Antibody Fv variants against a SnoaL-like domain-containing protein

Target, a SnoaL-like domain-containing protein: MSVIEAYNEAWDSGNVEALENIIHDDCVFNPHVGGITMSKSDILGFVMSGNTPTSEHNRILFENDEVGVAHSIVHFANDSDSEAVMSFMRFKDGQIISMETGATPLSDDYKLIGSDD

Starting Fv, with heavy (HC) and light (LC) chains each numbered sequentially: VH: EVQLLESGGGLVQPGGSLRLSCAASGFTFSKYRMSWVRQAPGKGLEWVSSIFSVKGSAYYADSVKGRFTISRDNSKNTLYLQMNSLRAEDTAVYYCARLPYAGSEFNNYMDVWGQGTTVTVSS VL: QAVLTQPASLSASPGASASLTCTLRSGISVGYYFIYWYQQKPGSPPQYLLRYFSDDYKQQGSGVPSRFSGSKDASANAGILLISGLQSEDEADYYCMIYYNKRRVFGGGTKLTVL

Co-folded model of the target and the binder:
């Protein structure tokens, strides 16, 4: 199981113990929302709140021992519109040490790759 | 300059209906989530409803669910609150408020507020 | 059992500091929630001040002076708004808010008097 697959599974199930092992202690998360930087402890605390987003249509676009790129559809726990999110990750010792995201809000005009609709 | 201007408040009898409007200017209205928040005389703030920017669905406070409907017309840069089956406890100043642009579980605050419009429900 | 509880009033002197508390109901841990703060002056709509989750995860509202800051007291299960160097213009009602169970929930508000 890849680091990206393990992360997605642990996140979607709220598995804090698994996330503790997947996320490097020095990890810096820069979500696409400006002015926000999250540490590992912020992420784990947020997951424990139960108010984390879920994802679907997860696609690994690239992954090696140093970097990973993924695309997913993210559904927020609040009244935020769902987004198509692209993530760039860096790895150290098989753990996520940084993540940066970019996103496009979903609309009727957005078509998923592989969709015939 | 970002502005929100509420209108449509007034005196209405219990059981009556009223529609509030909020005219938005100075920003791309269709990209922002919006809320109504009310404040009864001498009381604190109470969130009423919020609406998605694109999807058009909404969440409501339990006190108004089934009686109030939030809606938006992005072509007119206008937010609405249809209030039906009004009760005395709905008497309040109603504020239109904007939520931040980017979607996130972290962006739950209202960053721009209107001046409010007063609704009085009394016989 | 209110979700958020704030003291109704607080007084402090100009130049001093005020510490406004926002206590979460038993069973809701302050450690897992962003605490959002608003100021409301008489006759005016509320204004967003700041949000606080942790020292590494917080944000000041646009144009809000740095003398306003957020924190948490885990032992009291409370969010805290600290206003240092109090000025007469800080006299206002202050509301905390959380996003809880798909609802935005406000505290009852604290009237701060600067004497």

All structures and effects on binding described here are computed, not measured.

Variant 1. The edit HC N108H, made on the starting design as template, decreases predicted affinity. HC Asn108 sits in CDR-H3 and hydrogen bonds to Asn78 in a target loop. Histidine can also form hydrogen bonds, but its ring may present the donor and acceptor at the wrong angle. The variant has no reliable pose to confirm this.

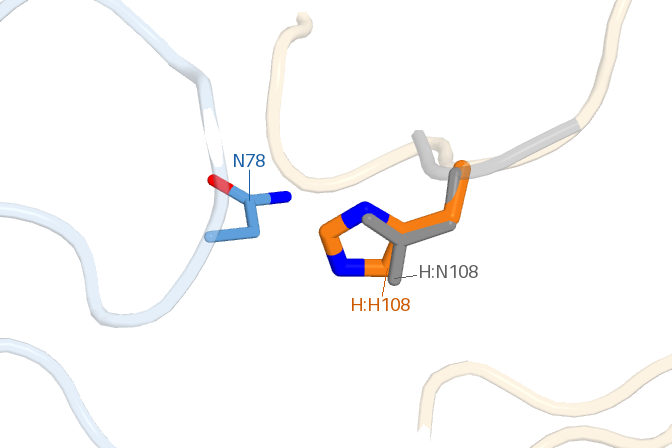
HC N108H laid onto the template's pose near target Asn78, with the old side chain gray, the new one orange and the target blue. Only one of the repeated predictions is pictured each time, with dashes for its possible hydrogen bonds; the discussion ignores those that don't recur across predictions.

Variant 2. LC Y99A is computed to be unfavorable. This CDR-L3 tyrosine rests against target Asn78. The new binding geometry is uncertain, but a methyl group is unlikely to replace the packing surface of an aromatic ring.

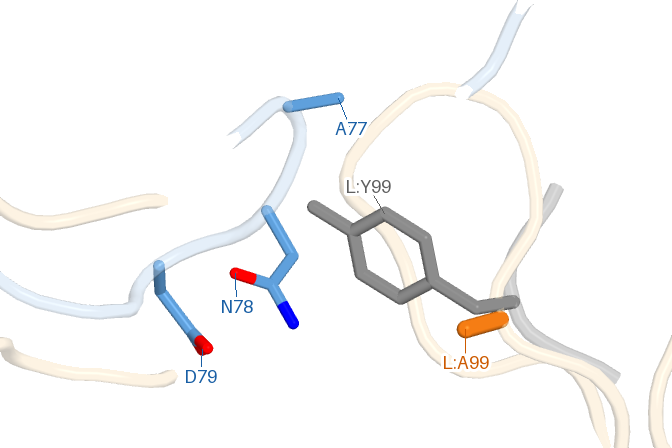
LC Y99A laid onto the template's pose, with target Ala77, Asn78 and Asp79.

Variant 3. With HC N108Y, computed binding goes down. A bulky phenol replaces the small amide that bonds to target Asn78. The complex is not modelled with confidence, so the bond's fate is unknown, though the results with two different rings suggest that a compact side chain fits better.

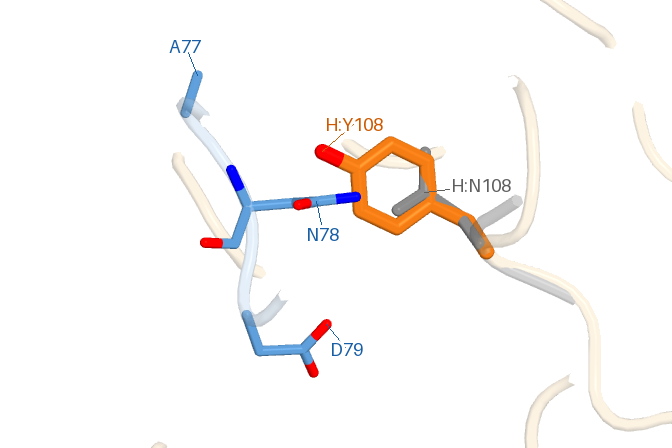
HC N108Y superimposed on the template's pose, beside target Ala77, Asn78 and Asp79.

Variant 4. The pair HC R33Y/LC Y99A is expected to reduce affinity. HC Arg33, in CDR-H1, packs against target Asp79, forms a salt bridge with it and hydrogen bonds to target Ser80. Tyrosine cannot supply that charge, but no dependable pose emerges, and since the LC edit is unfavorable alone, the HC edit's share is unclear.

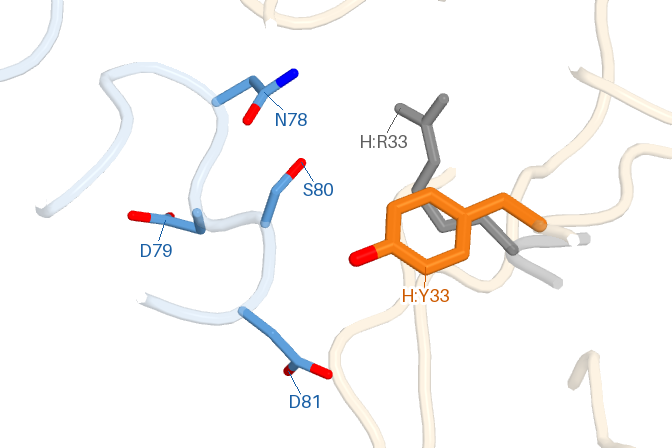
HC R33Y with target Asn78, Asp79, Ser80 and Asp81.

Variant 5. HC R33P lowers predicted affinity. Proline has neither a charge for target Asp79 nor a hydrogen-bond donor for target Ser80, and it may also distort the CDR-H1 backbone. These are inferences from chemistry, as the variant cannot be placed reliably.

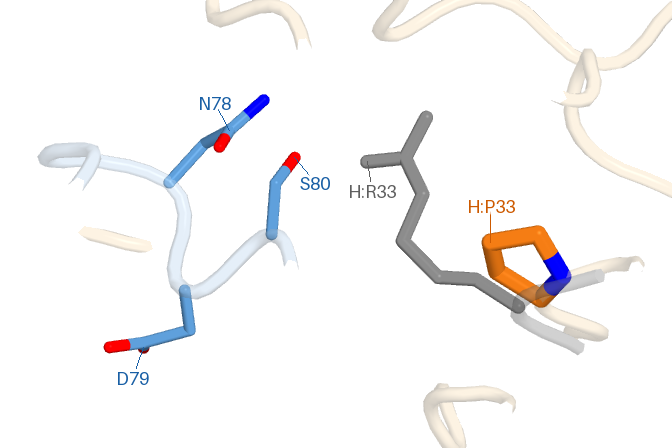
HC R33P with target Asn78, Asp79 and Ser80.

Variant 6. For HC E105V, computed binding drops. Although charged, this CDR-H3 glutamate packs against three nonpolar target residues, Phe46, Pro53 and Phe76. Valine might seem a natural match, but it is shorter and branches close to the backbone. Reach may matter more than hydrophobicity here, though the new contacts are uncertain.

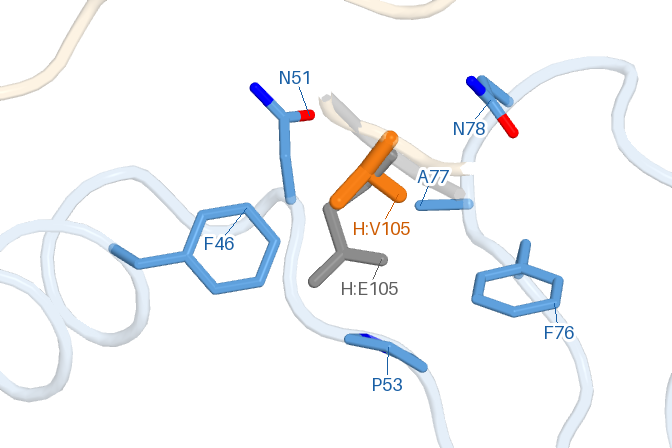
HC E105V among target residues including Phe46, Pro53 and Phe76.

Variant 7. Together, HC A102V/LC Y32S are computed to be unfavorable. HC Ala102 in CDR-H3 only grazes target Val33, whereas LC Tyr32 in CDR-L1 lies against Met48 and Ser49 of a target helix. Losing that ring is a plausible cost, but the edits are not separated and there is no trustworthy structure.

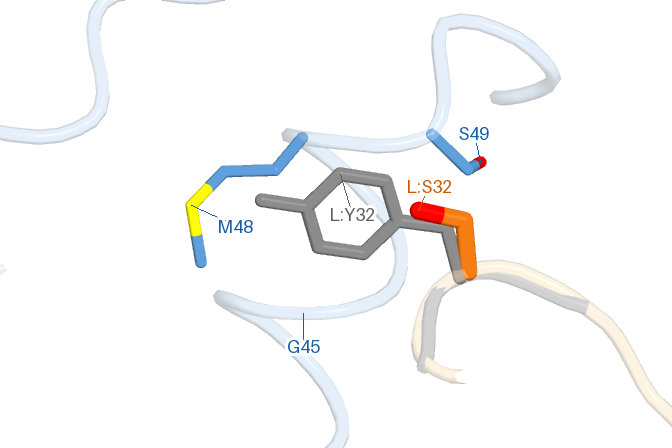
LC Y32S laid onto the template's pose, with target Gly45, Met48 and Ser49.

Variant 8. After HC S53Y, predicted affinity decreases. The CDR-H2 serine makes two hydrogen bonds with target Asp81, one involving backbone. Tyrosine carries its hydroxyl much farther out and probably cannot reproduce this close arrangement, although its placement remains unresolved.

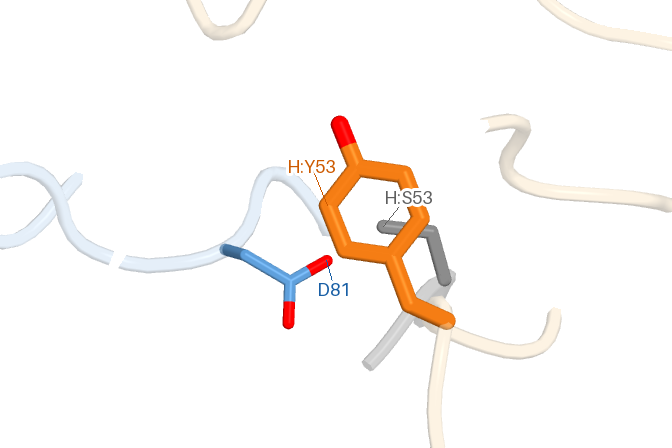
HC S53Y superimposed on the template's pose, next to target Asp81.

Variant 9. HC L99H is expected to reduce affinity. The leucine, at the start of CDR-H3, makes only marginal contact with target Asp79, and the variant's pose is uncertain. The contacts do not explain this result.

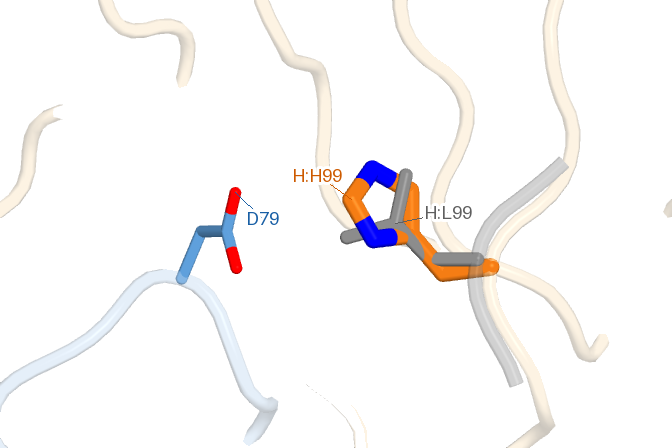
HC L99H laid onto the template's pose, near target Asp79.

Variant 10. With HC S50D/HC N108H, computed binding goes down, and the starting design remains the template. HC Ser50 in CDR-H2 just reaches target Asp79, so an aspartate here could bring two negative charges together. No reliable pose supports that idea, and HC N108H could account for the loss by itself.

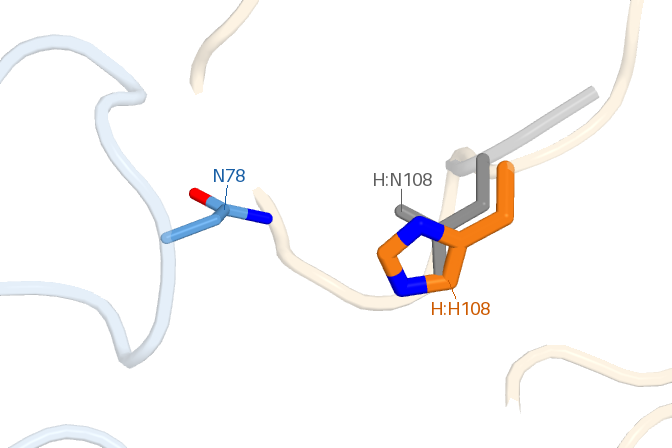
HC N108H with target Asn78.

Variant 11. HC F52N increases predicted affinity greatly, and the variant becomes the template. The CDR-H2 phenylalanine lies across target Asp79, Ser80 and Asp81, while the asparagine packs only against Asp81. A small amide probably suits this acidic loop better than a hydrophobic ring that screens it from water. Two contacts also appear elsewhere, LC Tyr32 with target Gly45 and LC Phe53 with target Asp42, suggesting that the Fv settles more closely against the helix.

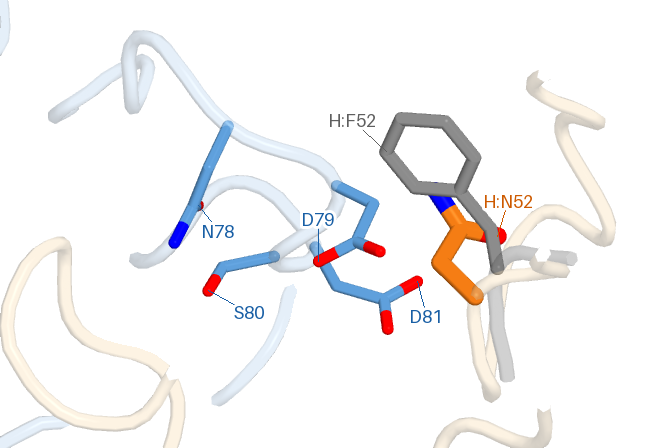
HC F52N with target Asn78, Asp79, Ser80 and Asp81.

Variant 12. On the new template, HC R33H is computed to be strongly unfavorable. Histidine is shorter than arginine and mostly uncharged at neutral pH, so it is unlikely to maintain the salt bridge to target Asp79 and the bond to target Ser80. The pose is uncertain, but every replacement tried here is consistent with a need for a long, positive side chain.

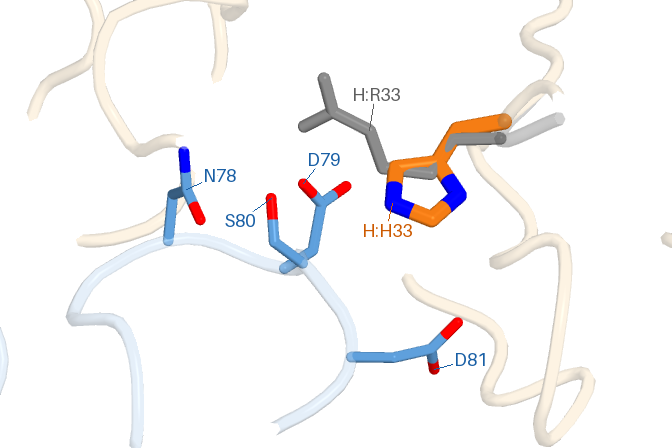
HC R33H beside target Asn78, Asp79, Ser80 and Asp81.

Variant 13. With LC Y57F, computed binding goes up sharply, and the edit joins the template. In CDR-L2, either ring packs against target Ile36, Met38 and Asp42, so the contacts alone do not explain the gain. The tyrosine hydroxyl has no modelled hydrogen bond to the target, and removing it may spare the cost of burying a polar group beside isoleucine and methionine.

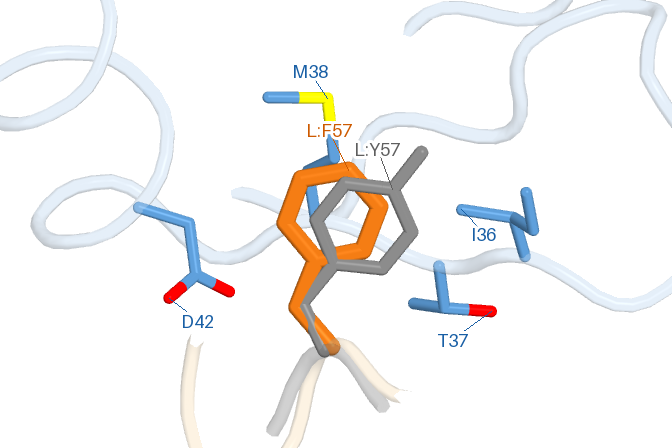
LC Y57F with target Ile36, Thr37, Met38 and Asp42.

Variant 14. HC N52K/HC N108Y brings a large decrease in predicted affinity. HC Lys52 packs against target Asp79 instead of Asp81, and HC Lys55 loses its backbone hydrogen bond to target Asp81. HC Tyr108 keeps a hydrogen bond to target Asn78 and adds packing there, while HC Arg33 gains packing against target Ser80. A disturbed hold on Asp81 may outweigh these additions, but HC N108Y was already unfavorable alone, so the lysine cannot be singled out.

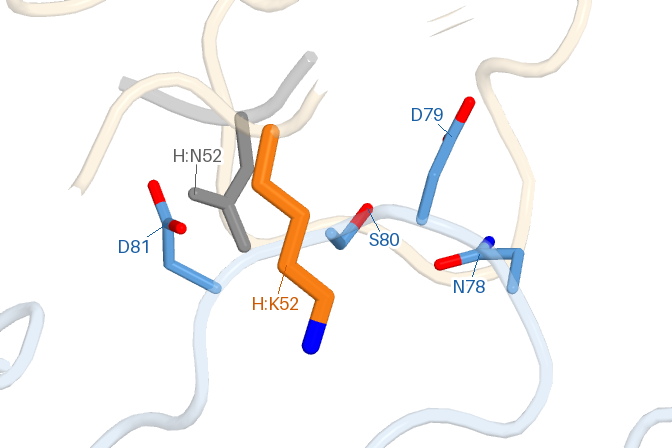
HC N52K with target Asn78, Asp79, Ser80 and Asp81.

Variant 15. LC Y32D is expected to reduce affinity. Aspartate still touches target Met48 and Ser49 but loses the tyrosine's contact with target Gly45. Glycine leaves a flat patch on a helix that a ring can cover, and a short, charged side chain is probably a poor substitute. The earlier serine variant fits the same preference for a ring.

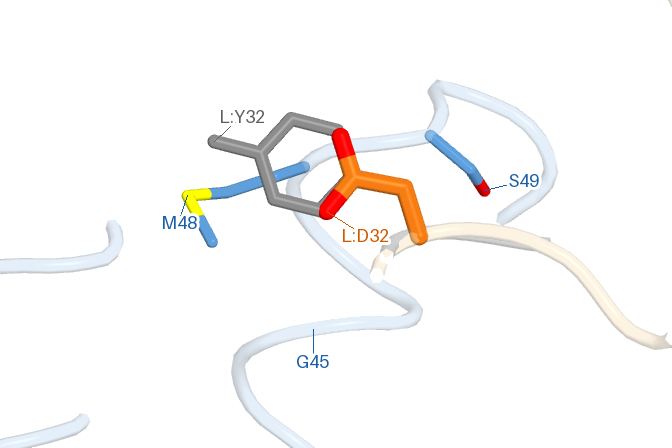
LC Y32D with target Gly45, Met48 and Ser49.

Variant 16. The combination HC A102R/LC F34L is computed to be favorable, and both edits are carried forward. HC Ala102 packs against target Val33 in this template, whereas arginine reaches Glu83 on a target strand and forms a salt bridge. In CDR-L1, LC Phe34 has no consistent target contact, and leucine only brushes target Phe46. LC Asp56 also comes close to target Asp42, a potentially repulsive pairing. The salt bridge is an appealing explanation for the gain, but neither edit is tested alone.

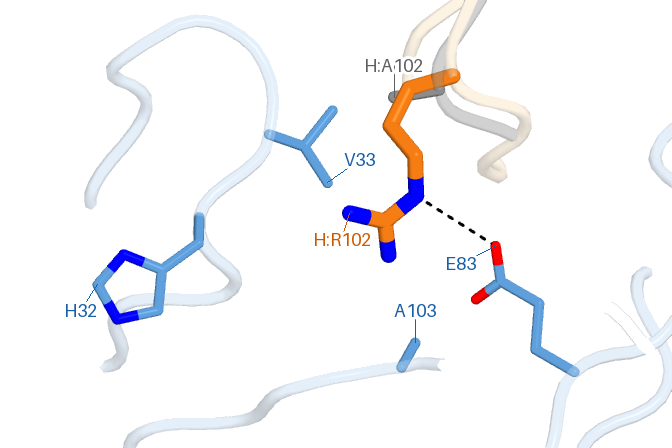
HC A102R with target His32, Val33, Glu83 and Ala103.

Variant 17. With HC S53G/LC F57Y, computed binding goes down and the template stands. Glycine gives up both hydrogen bonds to target Asp81 and hardly contacts it. LC Tyr57 keeps the packing against target Ile36, Met38 and Asp42, but restores the hydroxyl whose removal was favorable. Both edits may contribute.

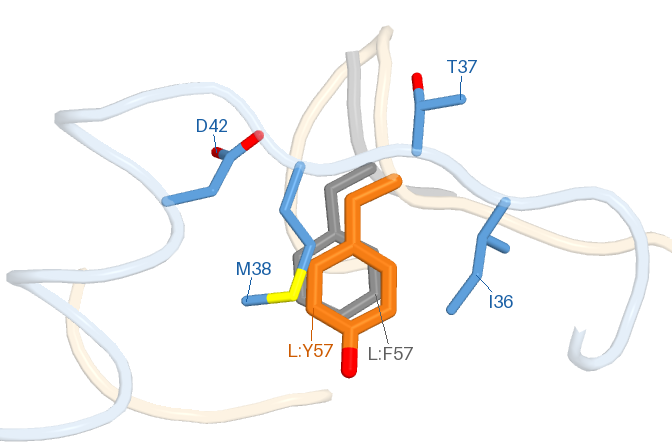
LC F57Y with target Ile36, Thr37, Met38 and Asp42.

The best design overall is variant 16, which carries HC F52N/HC A102R/LC F34L/LC Y57F and has much higher predicted affinity than the start: VH: EVQLLESGGGLVQPGGSLRLSCAASGFTFSKYRMSWVRQAPGKGLEWVSSINSVKGSAYYADSVKGRFTISRDNSKNTLYLQMNSLRAEDTAVYYCARLPYRGSEFNNYMDVWGQGTTVTVSS VL: QAVLTQPASLSASPGASASLTCTLRSGISVGYYLIYWYQQKPGSPPQYLLRYFSDDFKQQGSGVPSRFSGSKDASANAGILLISGLQSEDEADYYCMIYYNKRRVFGGGTKLTVL

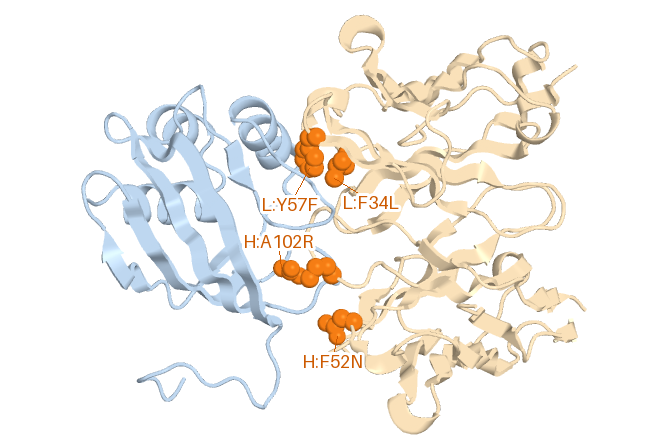
The final complex, with the target pale blue, the Fv pale orange and the side chains that differ from the start as orange spheres.

The predictions favor a binder that meets the target's Asn78 to Asp81 loop with well-placed polar groups. Target Asp79 takes salt bridges from HC Arg33 and LC Arg104, a hydrogen bond from HC Ser50 and packing from HC Tyr59. Target Asp81 is best served by small polar residues, HC Asn52 and Ser53, with backbone hydrogen bonds along HC 53 to 55. Target Asn78 pairs with the amide of HC Asn108 and the ring of LC Tyr99, while HC Ser104 adds backbone bonds to the loop.

On the more hydrophobic surface, the predictions favor reach and aromatic packing: HC Glu105 and Phe106 around target Phe46, LC Phe57 against target Ile36 and Met38, and LC Tyr32 and Phe53 along the helix. HC Arg102, bridging to target Glu83, is favored in combination with LC Leu34. The same predictions argue against replacing HC Arg33 or Leu99, putting rings at HC 52, 53 or 108, shortening HC Glu105, LC Tyr32 or LC Tyr99, and keeping a hydroxyl on the ring at LC 57.